Mutating a Minibinder Against a Bacterial Thioredoxin

The starting design is a 63-residue minibinder with three helices, and it finds no reliable position on its target, a thioredoxin from an unclassified Nitrospirota bacterium. Every structure and binding outcome described here is computed, and none is measured. Each candidate is made from the best design so far, called the reference, and is compared with it.

Target sequence: MRSGEAAVPDEIVFDVSEEDFEQRVIEASRTRPVMVDIWAEWCPPCRQLTPVLEKVAKSREGRVLLAKLEADENMRLAGFYRVKGFPTVMLFLDGEEKGRFAGFRSEQAVREFIDEHASPARGREHQAG

Starting design: QYYPSPYELGKKAAELYVKGKPEEALREFFEEFRKMDMSPEDFEKAYKKFLKYFLEFLKELLQ

Co-folded model of the target and the binder:
């Protein structure tokens, strides 16, 4: 099987860890935005936010990916990105973090976050969707 | 809105502890987390993570 091209999942929503973060988030973000959901099992608003993120990502039909990072098993990575609390959502594009938010957000707020940060040239002003 | 990281609190606690401020090192976790609306079970899980990270960082700082 391959080759220099690592197996890129067809999944819109997937788990990541320190071991595959570079490939599944950083490199993947060079072709389309990747949200990273940084959550913890003991965190009630994390349990409420994750389904919202999944719904939004799936509604974008693969134009935005969602990588879920469980913080307690990946704390070196969370520390590297200076995550101070949970939930935290980062958005990556072109191999770099373009923005983040912390705390619970509604479905609409998540959609606005993606639209604000997922276009390097800023997408056209609010074109008809 | 969001919940503070036991990892970051544990790291800070270890740093304070080695600076001779052991009471301050542990107090901050409880002050941050007593503000949270958490079940006893979720609180216990967060506290166990805090202790784990505190001890790990303390071990690193003392080596």
């Amino acid at each position: 099987m391959r080759s220099g091209e690592a197996a890129v999942p067809d999944e819109i929503v997937f788990d990541v860890s320190e071991e595959d973060f570079e490939q599944r988030v950083i490199e993947a973000s060079r072709t389309r935005p990747v949200m990273v959901d940084i959550w913890a099992e003991w965190c009630p608003p994390c349990r409420q936010l994750t389904p919202v993120l999944e719904k939004v990502a799936k509604s974008r039909e693969g134009r935005v990916l969602l990588a879920k990072l469980e913080a307690d098993e990946n704390m070196r990575l969370a520390g590297f990105y200076r995550v101070k609390g949970f939930p935290t959502v980062m958005l990556f594009l072109d191999g770099e973090e373009k923005g983040r938010f912390a705390g619970f957000r509604s479905e609409q707020a998540v959609r606005e976050f993606i639209d604000e940060h997922a276009s390097p040239a800023r997408g056209r002003e609010h074109q008809a969707g | 809105q969001y919940y503070p990281s036991p990892y970051e609190l544990g790291k800070k606690a270890a740093e304070l502890y080695v600076k001779g401020k052991p009471e301050e090192a542990l107090r901050e976790f409880f002050e941050e987390f007593r503000k949270m609306d958490m079940s006893p079970e979720d609180f216990e899980k967060a506290y166990k993570k805090f202790l784990k990270y505190f001890l790990e960082f303390l071990k690193e700082l003392l080596q």

Given Tyr2Gln in the binder's N-terminal loop and Tyr7Ala in helix 1, the first candidate is expected to bind about as well as the reference. It does acquire a defined position, with Gln2 against the target's Gly85 and Ala102, and Ala7 against the target's Met75. These contacts bring no clear advantage, so the starting design remains the reference.

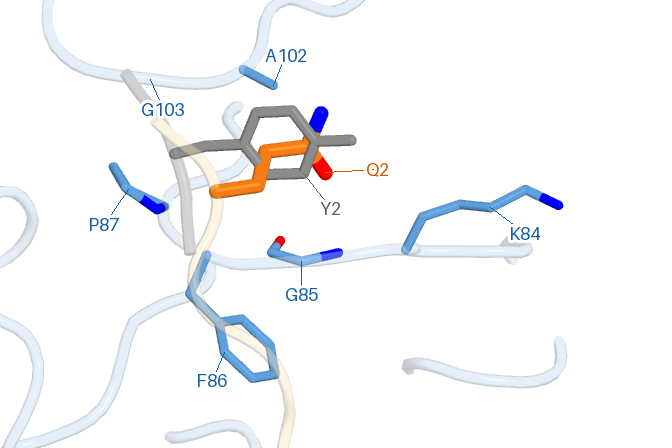
Tyr2Gln beside target Lys84, Gly85, Phe86 and Ala102, with the old side chain gray, the new one orange and target residues blue. Here and below, any dashes link polar atoms that lie close in one sampled model; the discussion ignores those that don't recur across predictions.

Relative to the reference, Tyr2Glu and Tyr3Glu in the loop, with Lys45Tyr and Tyr53Trp in helix 3, are predicted to disfavor complex formation. Two neighboring aromatic rings become acids while helix 3 gains bulk. Neither design docks reliably, so contacts cannot explain the loss, and the mutations are dropped.

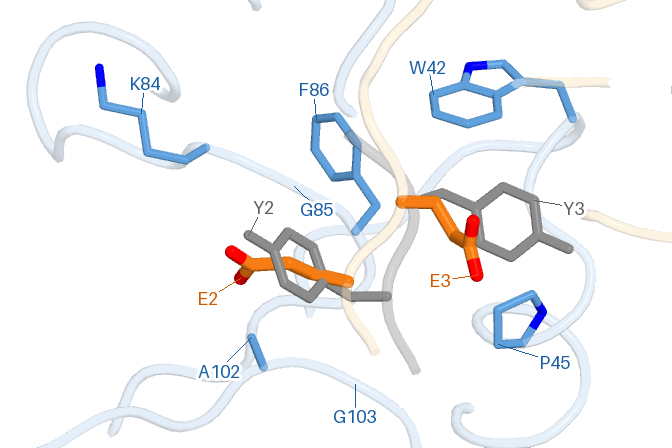
Tyr2Glu and Tyr3Glu near target Trp42, Pro45, Gly85 and Phe86.

The pair Tyr7Trp and Lys45Arg appears roughly neutral for predicted binding. Both are conservative, keeping an aromatic ring in helix 1 and a positive charge in helix 3. The binder's placement stays uncertain, and neither is kept.

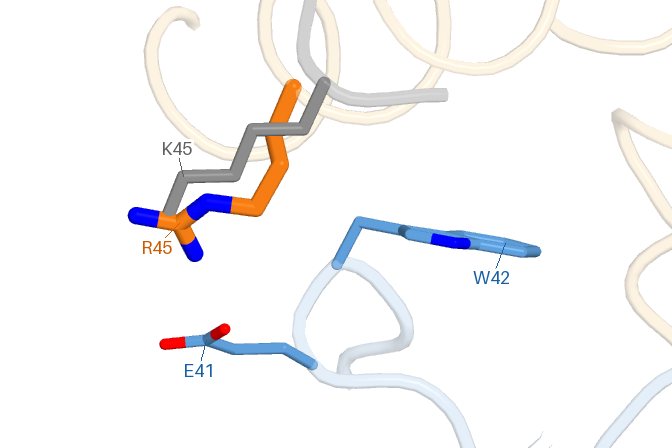
Lys45Arg near target Glu41 and Trp42.

With Lys45Ile and Ala46Gly, adjacent in helix 3, the candidate is expected to fall short of the reference. Isoleucine removes a charge and glycine tends to loosen a helix, but there is no dependable complex in which to judge either effect. The reference stands.

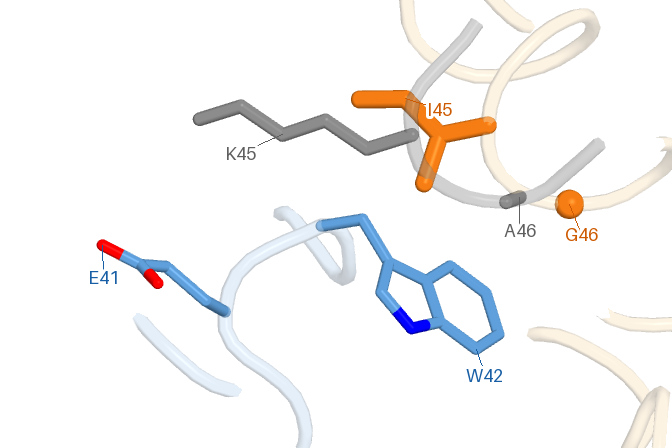
Lys45Ile and Ala46Gly near target Glu41 and Trp42.

Asp37Pro, in the loop between helices 2 and 3, is predicted to favor complex formation. The binder now settles into place, although Pro37 itself only grazes the target's Pro44. Proline restricts the backbone, so it may help by shaping the loop and positioning the helices on either side. In this complex the binder's Pro6, Phe33 and Ala46 gather around the target's Trp42, and the candidate becomes the reference.

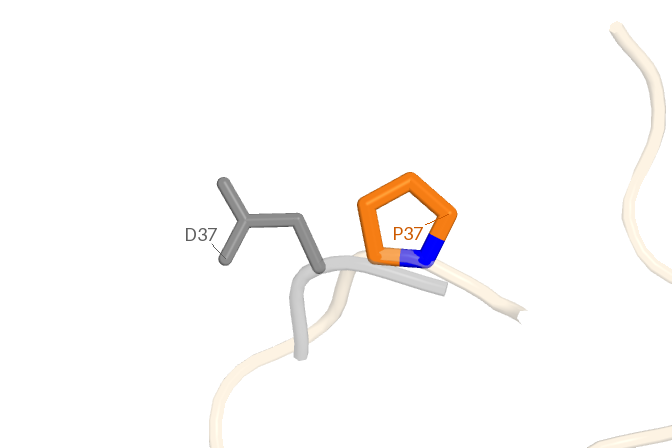
Asp37Pro, with no target residue close enough to be drawn.

Ala46Gly on its own appears very damaging to modelled binding. The alanine methyl group rests against the target's Trp42, and without it the binder no longer docks reliably. Lost packing or a looser helix could be responsible in this sequence context. Alanine stays.

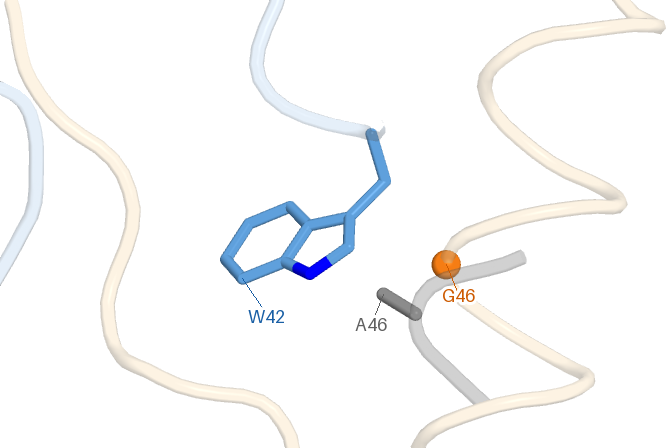
Ala46Gly beside target Trp42.

Given Pro6Leu in helix 1 and Phe33Glu in helix 2, the candidate is expected to bind less well than the reference. Both original residues lie against the target's Trp42, and the mutant has no settled position. A carboxylate is a poor substitute for a phenyl ring beside an indole, but the loss of proline could matter too. Both mutations are discarded.

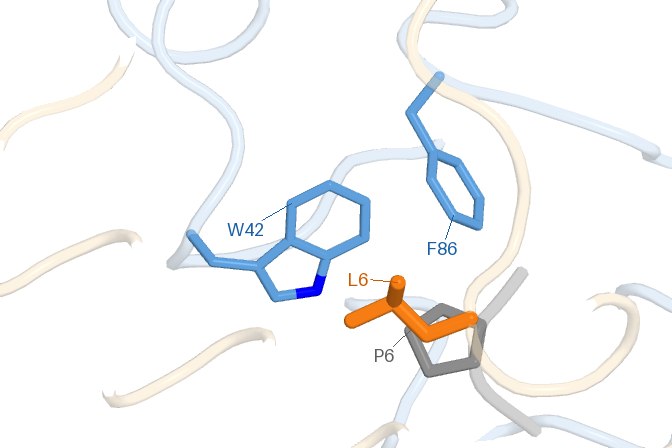
Pro6Leu near target Trp42 and Phe86.

Lys49Ala in helix 3 is predicted to leave complex formation about unchanged. Lysine lies against the target's Asp72, whereas alanine only brushes Asp72 and Trp42. Elsewhere, binder Tyr2 reaches target Ala102, binder Lys45 meets Trp42, and binder Lys52 forms a hydrogen bond to the Asp72 backbone. These gains may offset the loss, and the reference is retained.

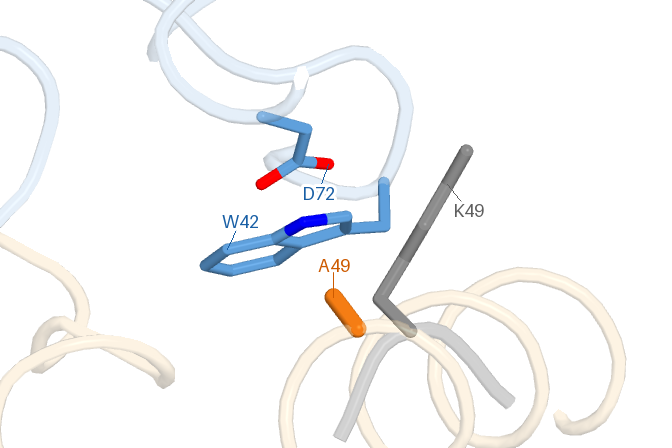
Lys49Ala near target Trp42 and Asp72.

Together, Tyr2Val and Tyr53His appear to help predicted binding. Tyr2 lies on the target's Lys84 and Gly85, while the compact valine sits on Gly85 and Ala102, a pair with little side-chain bulk. His53 gives up the tyrosine's hydrogen bond to the backbone of target Asp72 and keeps only a faint contact. That bond is evidently dispensable, though the gain cannot be assigned to either mutation. Both enter the reference.

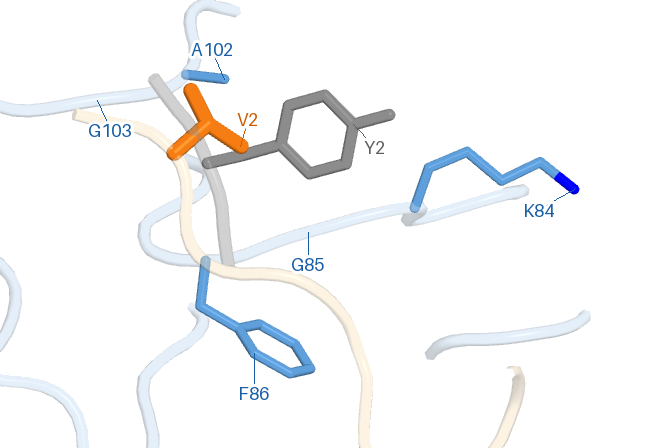
Tyr2Val beside target Lys84, Gly85 and Ala102.

With Gln1Leu, Val2Ile, Phe33His and Ala46Glu, the candidate is expected to fall far short of the reference. Gln1 lightly touches the target around Phe86 and Gly103, Val2 rests on Gly85 and Ala102, and Phe33 and Ala46 both meet Trp42. The mutant loses its defined position. Placing two polar groups against the tryptophan is a plausible but unproven cause, and all four mutations are dropped.

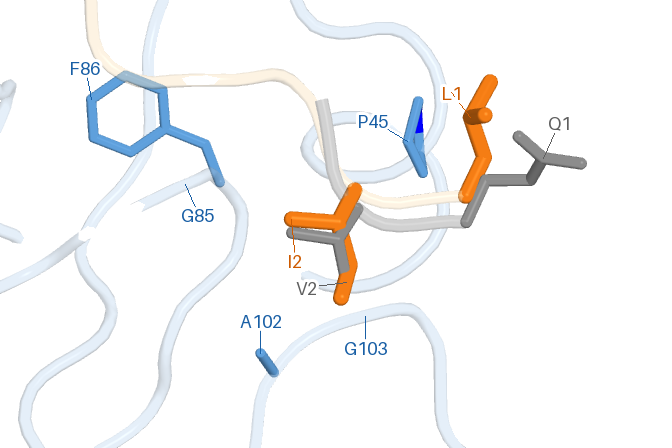
Gln1Leu and Val2Ile near target Pro45, Gly85, Phe86 and Ala102.

Relative to the reference, Ala46Ser is predicted to disfavor complex formation. Serine still contacts the target's Trp42, so the contacts alone do not explain the result. Its added hydroxyl may be unwelcome in a close, nonpolar spot. Alanine is kept.

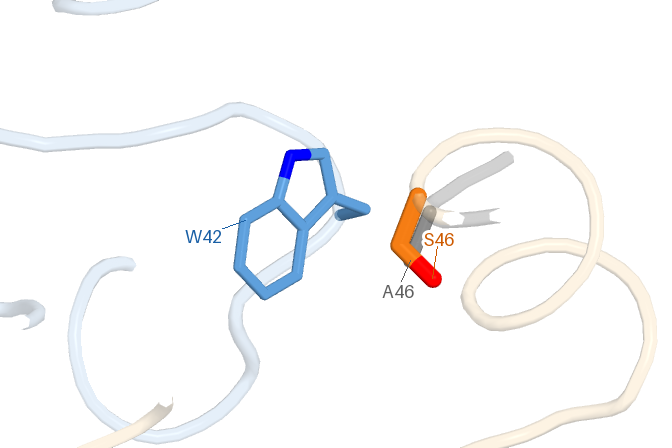
Ala46Ser beside target Trp42.

Phe33Trp appears to hurt modelled binding. Either ring lies against the target's Trp42, so the larger side chain finds no new partner. It may simply fit the available space less well, and phenylalanine stays.

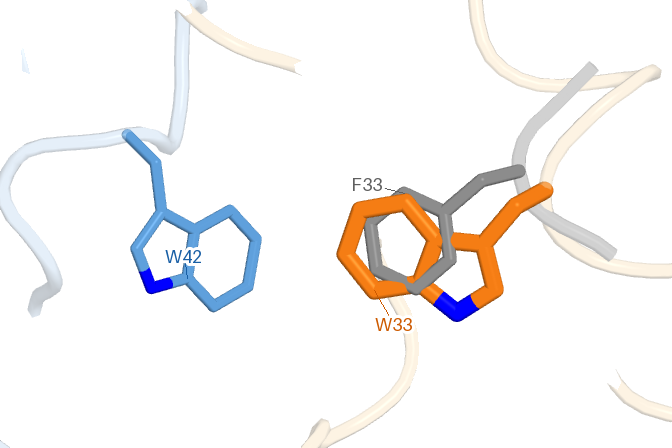
Phe33Trp beside target Trp42.

Given Val2Glu, the candidate is expected to roughly equal the reference. Glutamate occupies the same place on the target's Gly85 and Ala102, perhaps using its methylene groups while its charge faces water. The position seems tolerant, but with nothing gained, valine remains.

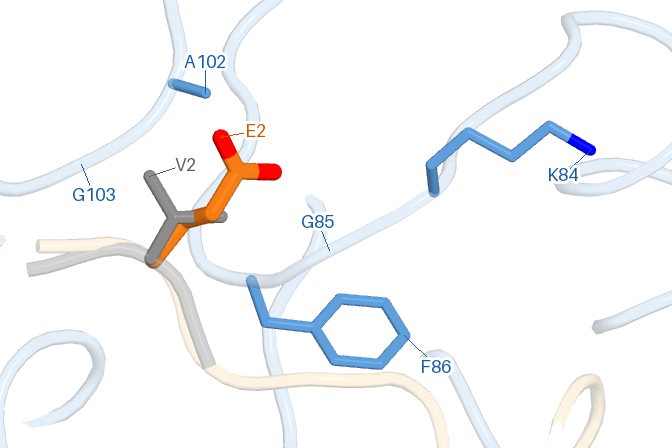
Val2Glu beside target Gly85 and Ala102.

Gln1Asp, Tyr3Asn, Phe33His and Met38Ser are together predicted to disfavor complex formation strongly. In the reference, Tyr3 covers the target's Trp42, Pro44 and Pro45 and forms a backbone-to-backbone hydrogen bond with Phe86. Phe33 meets Trp42, Met38 meets Pro44, and Gln1 contributes only light contacts. The mutant has no reliable placement, probably because so much nonpolar surface disappears at once. None of the mutations is kept.

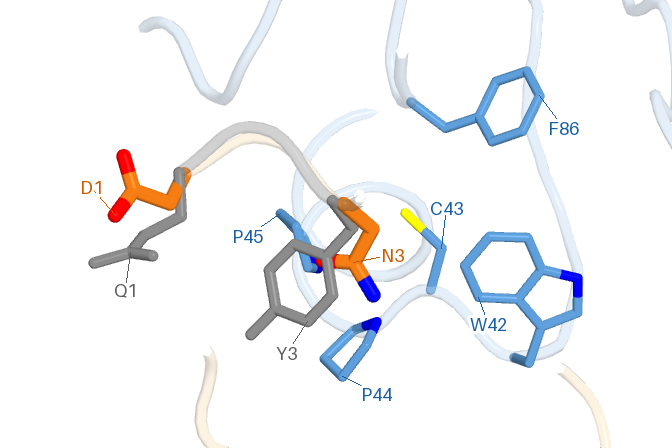
Gln1Asp and Tyr3Asn near target Trp42, Pro44, Pro45 and Phe86.

The combination of Lys19Gln in helix 1 with Lys49Ala, His53Glu and Glu56Ile in helix 3 appears to help predicted binding. Position 53 moves from a faint contact with target Asp72 to lying against Met75, while Ala49 only skims Trp42 and Asp72. Binder Lys45 gains contact with Trp42, and binder Met38 leaves Pro44. Positions 19 and 56 make no lasting contact before or after. Lys49Ala was about neutral alone, which hints that the others contribute, and all four join the reference.

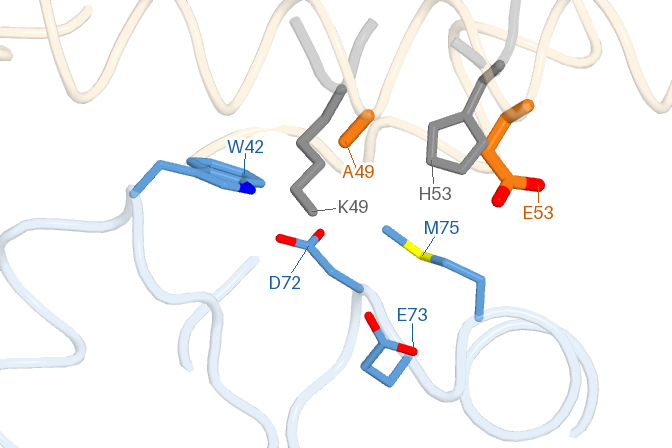
Lys49Ala and His53Glu near target Trp42, Asp72 and Met75.

With Tyr7Ala and Ala46Val, the candidate is expected to bind less well than the reference. Position 7 still touches the target's Met75, and position 46 still touches Trp42. Alanine offers less surface than tyrosine, and branched valine may crowd the indole, but the unchanged partners do not distinguish these explanations. The pair is discarded.

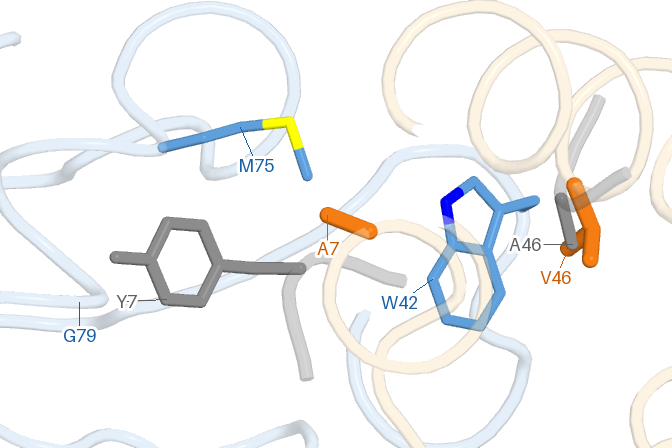
Tyr7Ala and Ala46Val near target Trp42, Met75 and Gly79.

Relative to the reference, Ser5Gly in the N-terminal loop and Asp42Asn in helix 3 are predicted to disfavor complex formation sharply. Ser5 rests on the target's Phe86, whereas glycine only grazes Lys84 and Phe86. Binder Asn42 still touches target Trp42 but, being neutral, loses the aspartate's salt bridge to Arg47. A new contact between binder Lys52 and target Met75 does not compensate. The lost charge pair and a more flexible loop may both matter, and the reference stands.

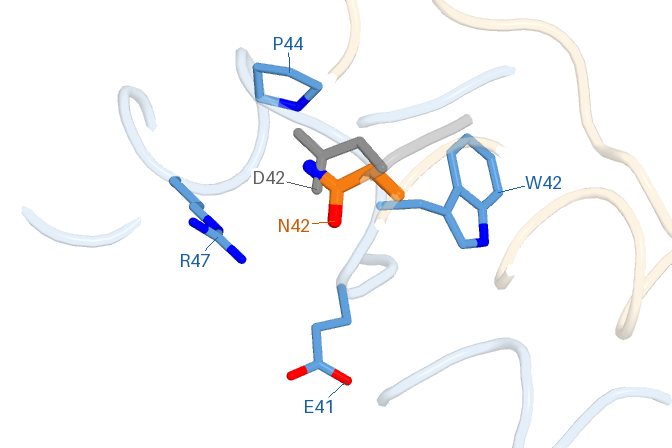
Asp42Asn near target Glu41, Trp42, Pro44 and Arg47.

Glu28Val in helix 2, paired with Ala46Gly, appears to help modelled binding. Position 28 has no lasting target contact in either form, and Gly46 only brushes the target's Trp42. Elsewhere, binder Pro6 gains target Phe86, binder Tyr7 reaches target Arg76, and binder Glu53 forms a salt bridge with Arg76. Glycine was very harmful here earlier, so its effect seems to depend on context. The intervening mutations may let the binder use the freed space to shift, or Val28 may act through the fold. Both mutations are kept.

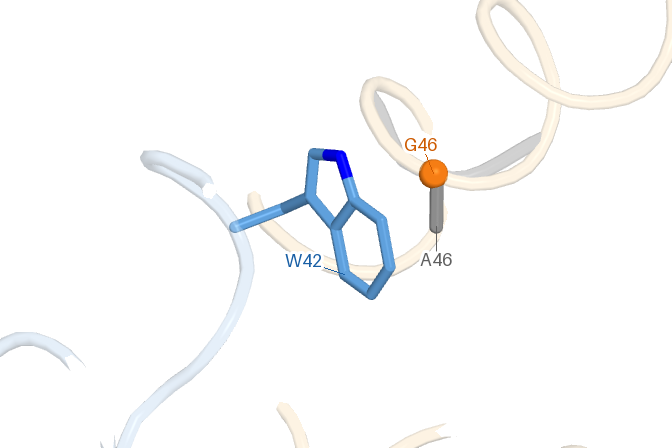
Ala46Gly beside target Trp42.

This candidate is the best overall, with a confidently modelled interface and far better predicted binding than the starting design. It carries Tyr2Val, Lys19Gln, Glu28Val, Asp37Pro, Ala46Gly, Lys49Ala, Tyr53Glu and Glu56Ile.

Final design: QVYPSPYELGKKAAELYVQGKPEEALRVFFEEFRKMPMSPEDFEKGYKAFLKEFLIFLKELLQ

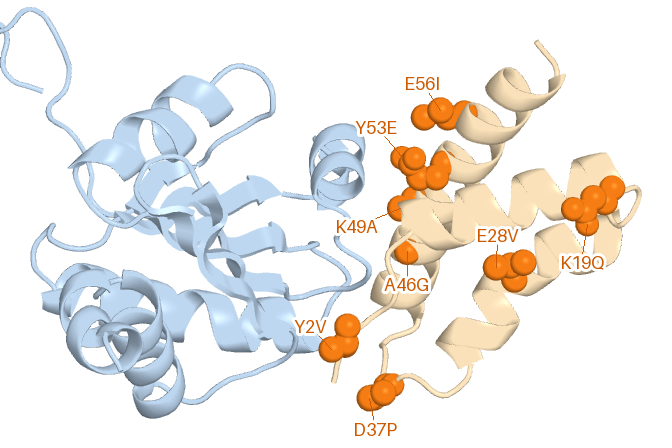
The whole final complex, with the target pale blue, the binder pale orange and side chains that differ from the start as orange spheres.

The predictions favor a binder that surrounds the target's Trp42 with largely nonpolar surface, supplied here by Tyr3, Pro6, Phe33 and Met38. Phenylalanine is preferred to tryptophan at position 33, and every candidate with a polar residue there fares worse, though always alongside other mutations. Position 46 should be small. Alanine or glycine serves, depending on context, while serine is disfavored and valine and glutamate occur only in losing combinations. Proline at position 37 appears to support this arrangement indirectly.

The predictions also favor an N-terminal loop laid along the target's Lys84 to Phe86, with binder Tyr3 and Ser5 making backbone hydrogen bonds to Phe86 and Lys84, respectively. Position 2 accepts valine or glutamate over the target's Gly85 and Ala102, and binder Tyr7 covers the helical patch of Met75, Arg76 and Gly79. Around these contacts, binder Asp42 pairs with target Arg47, binder Lys45 with target Glu41, and binder Glu53 with target Arg76, although no candidate tests one of these salt bridges alone. The changes to avoid are those that add bulk or polarity in the close packing around Trp42, strip the ring from Tyr3, or loosen the loop at Ser5 while removing the charge of Asp42.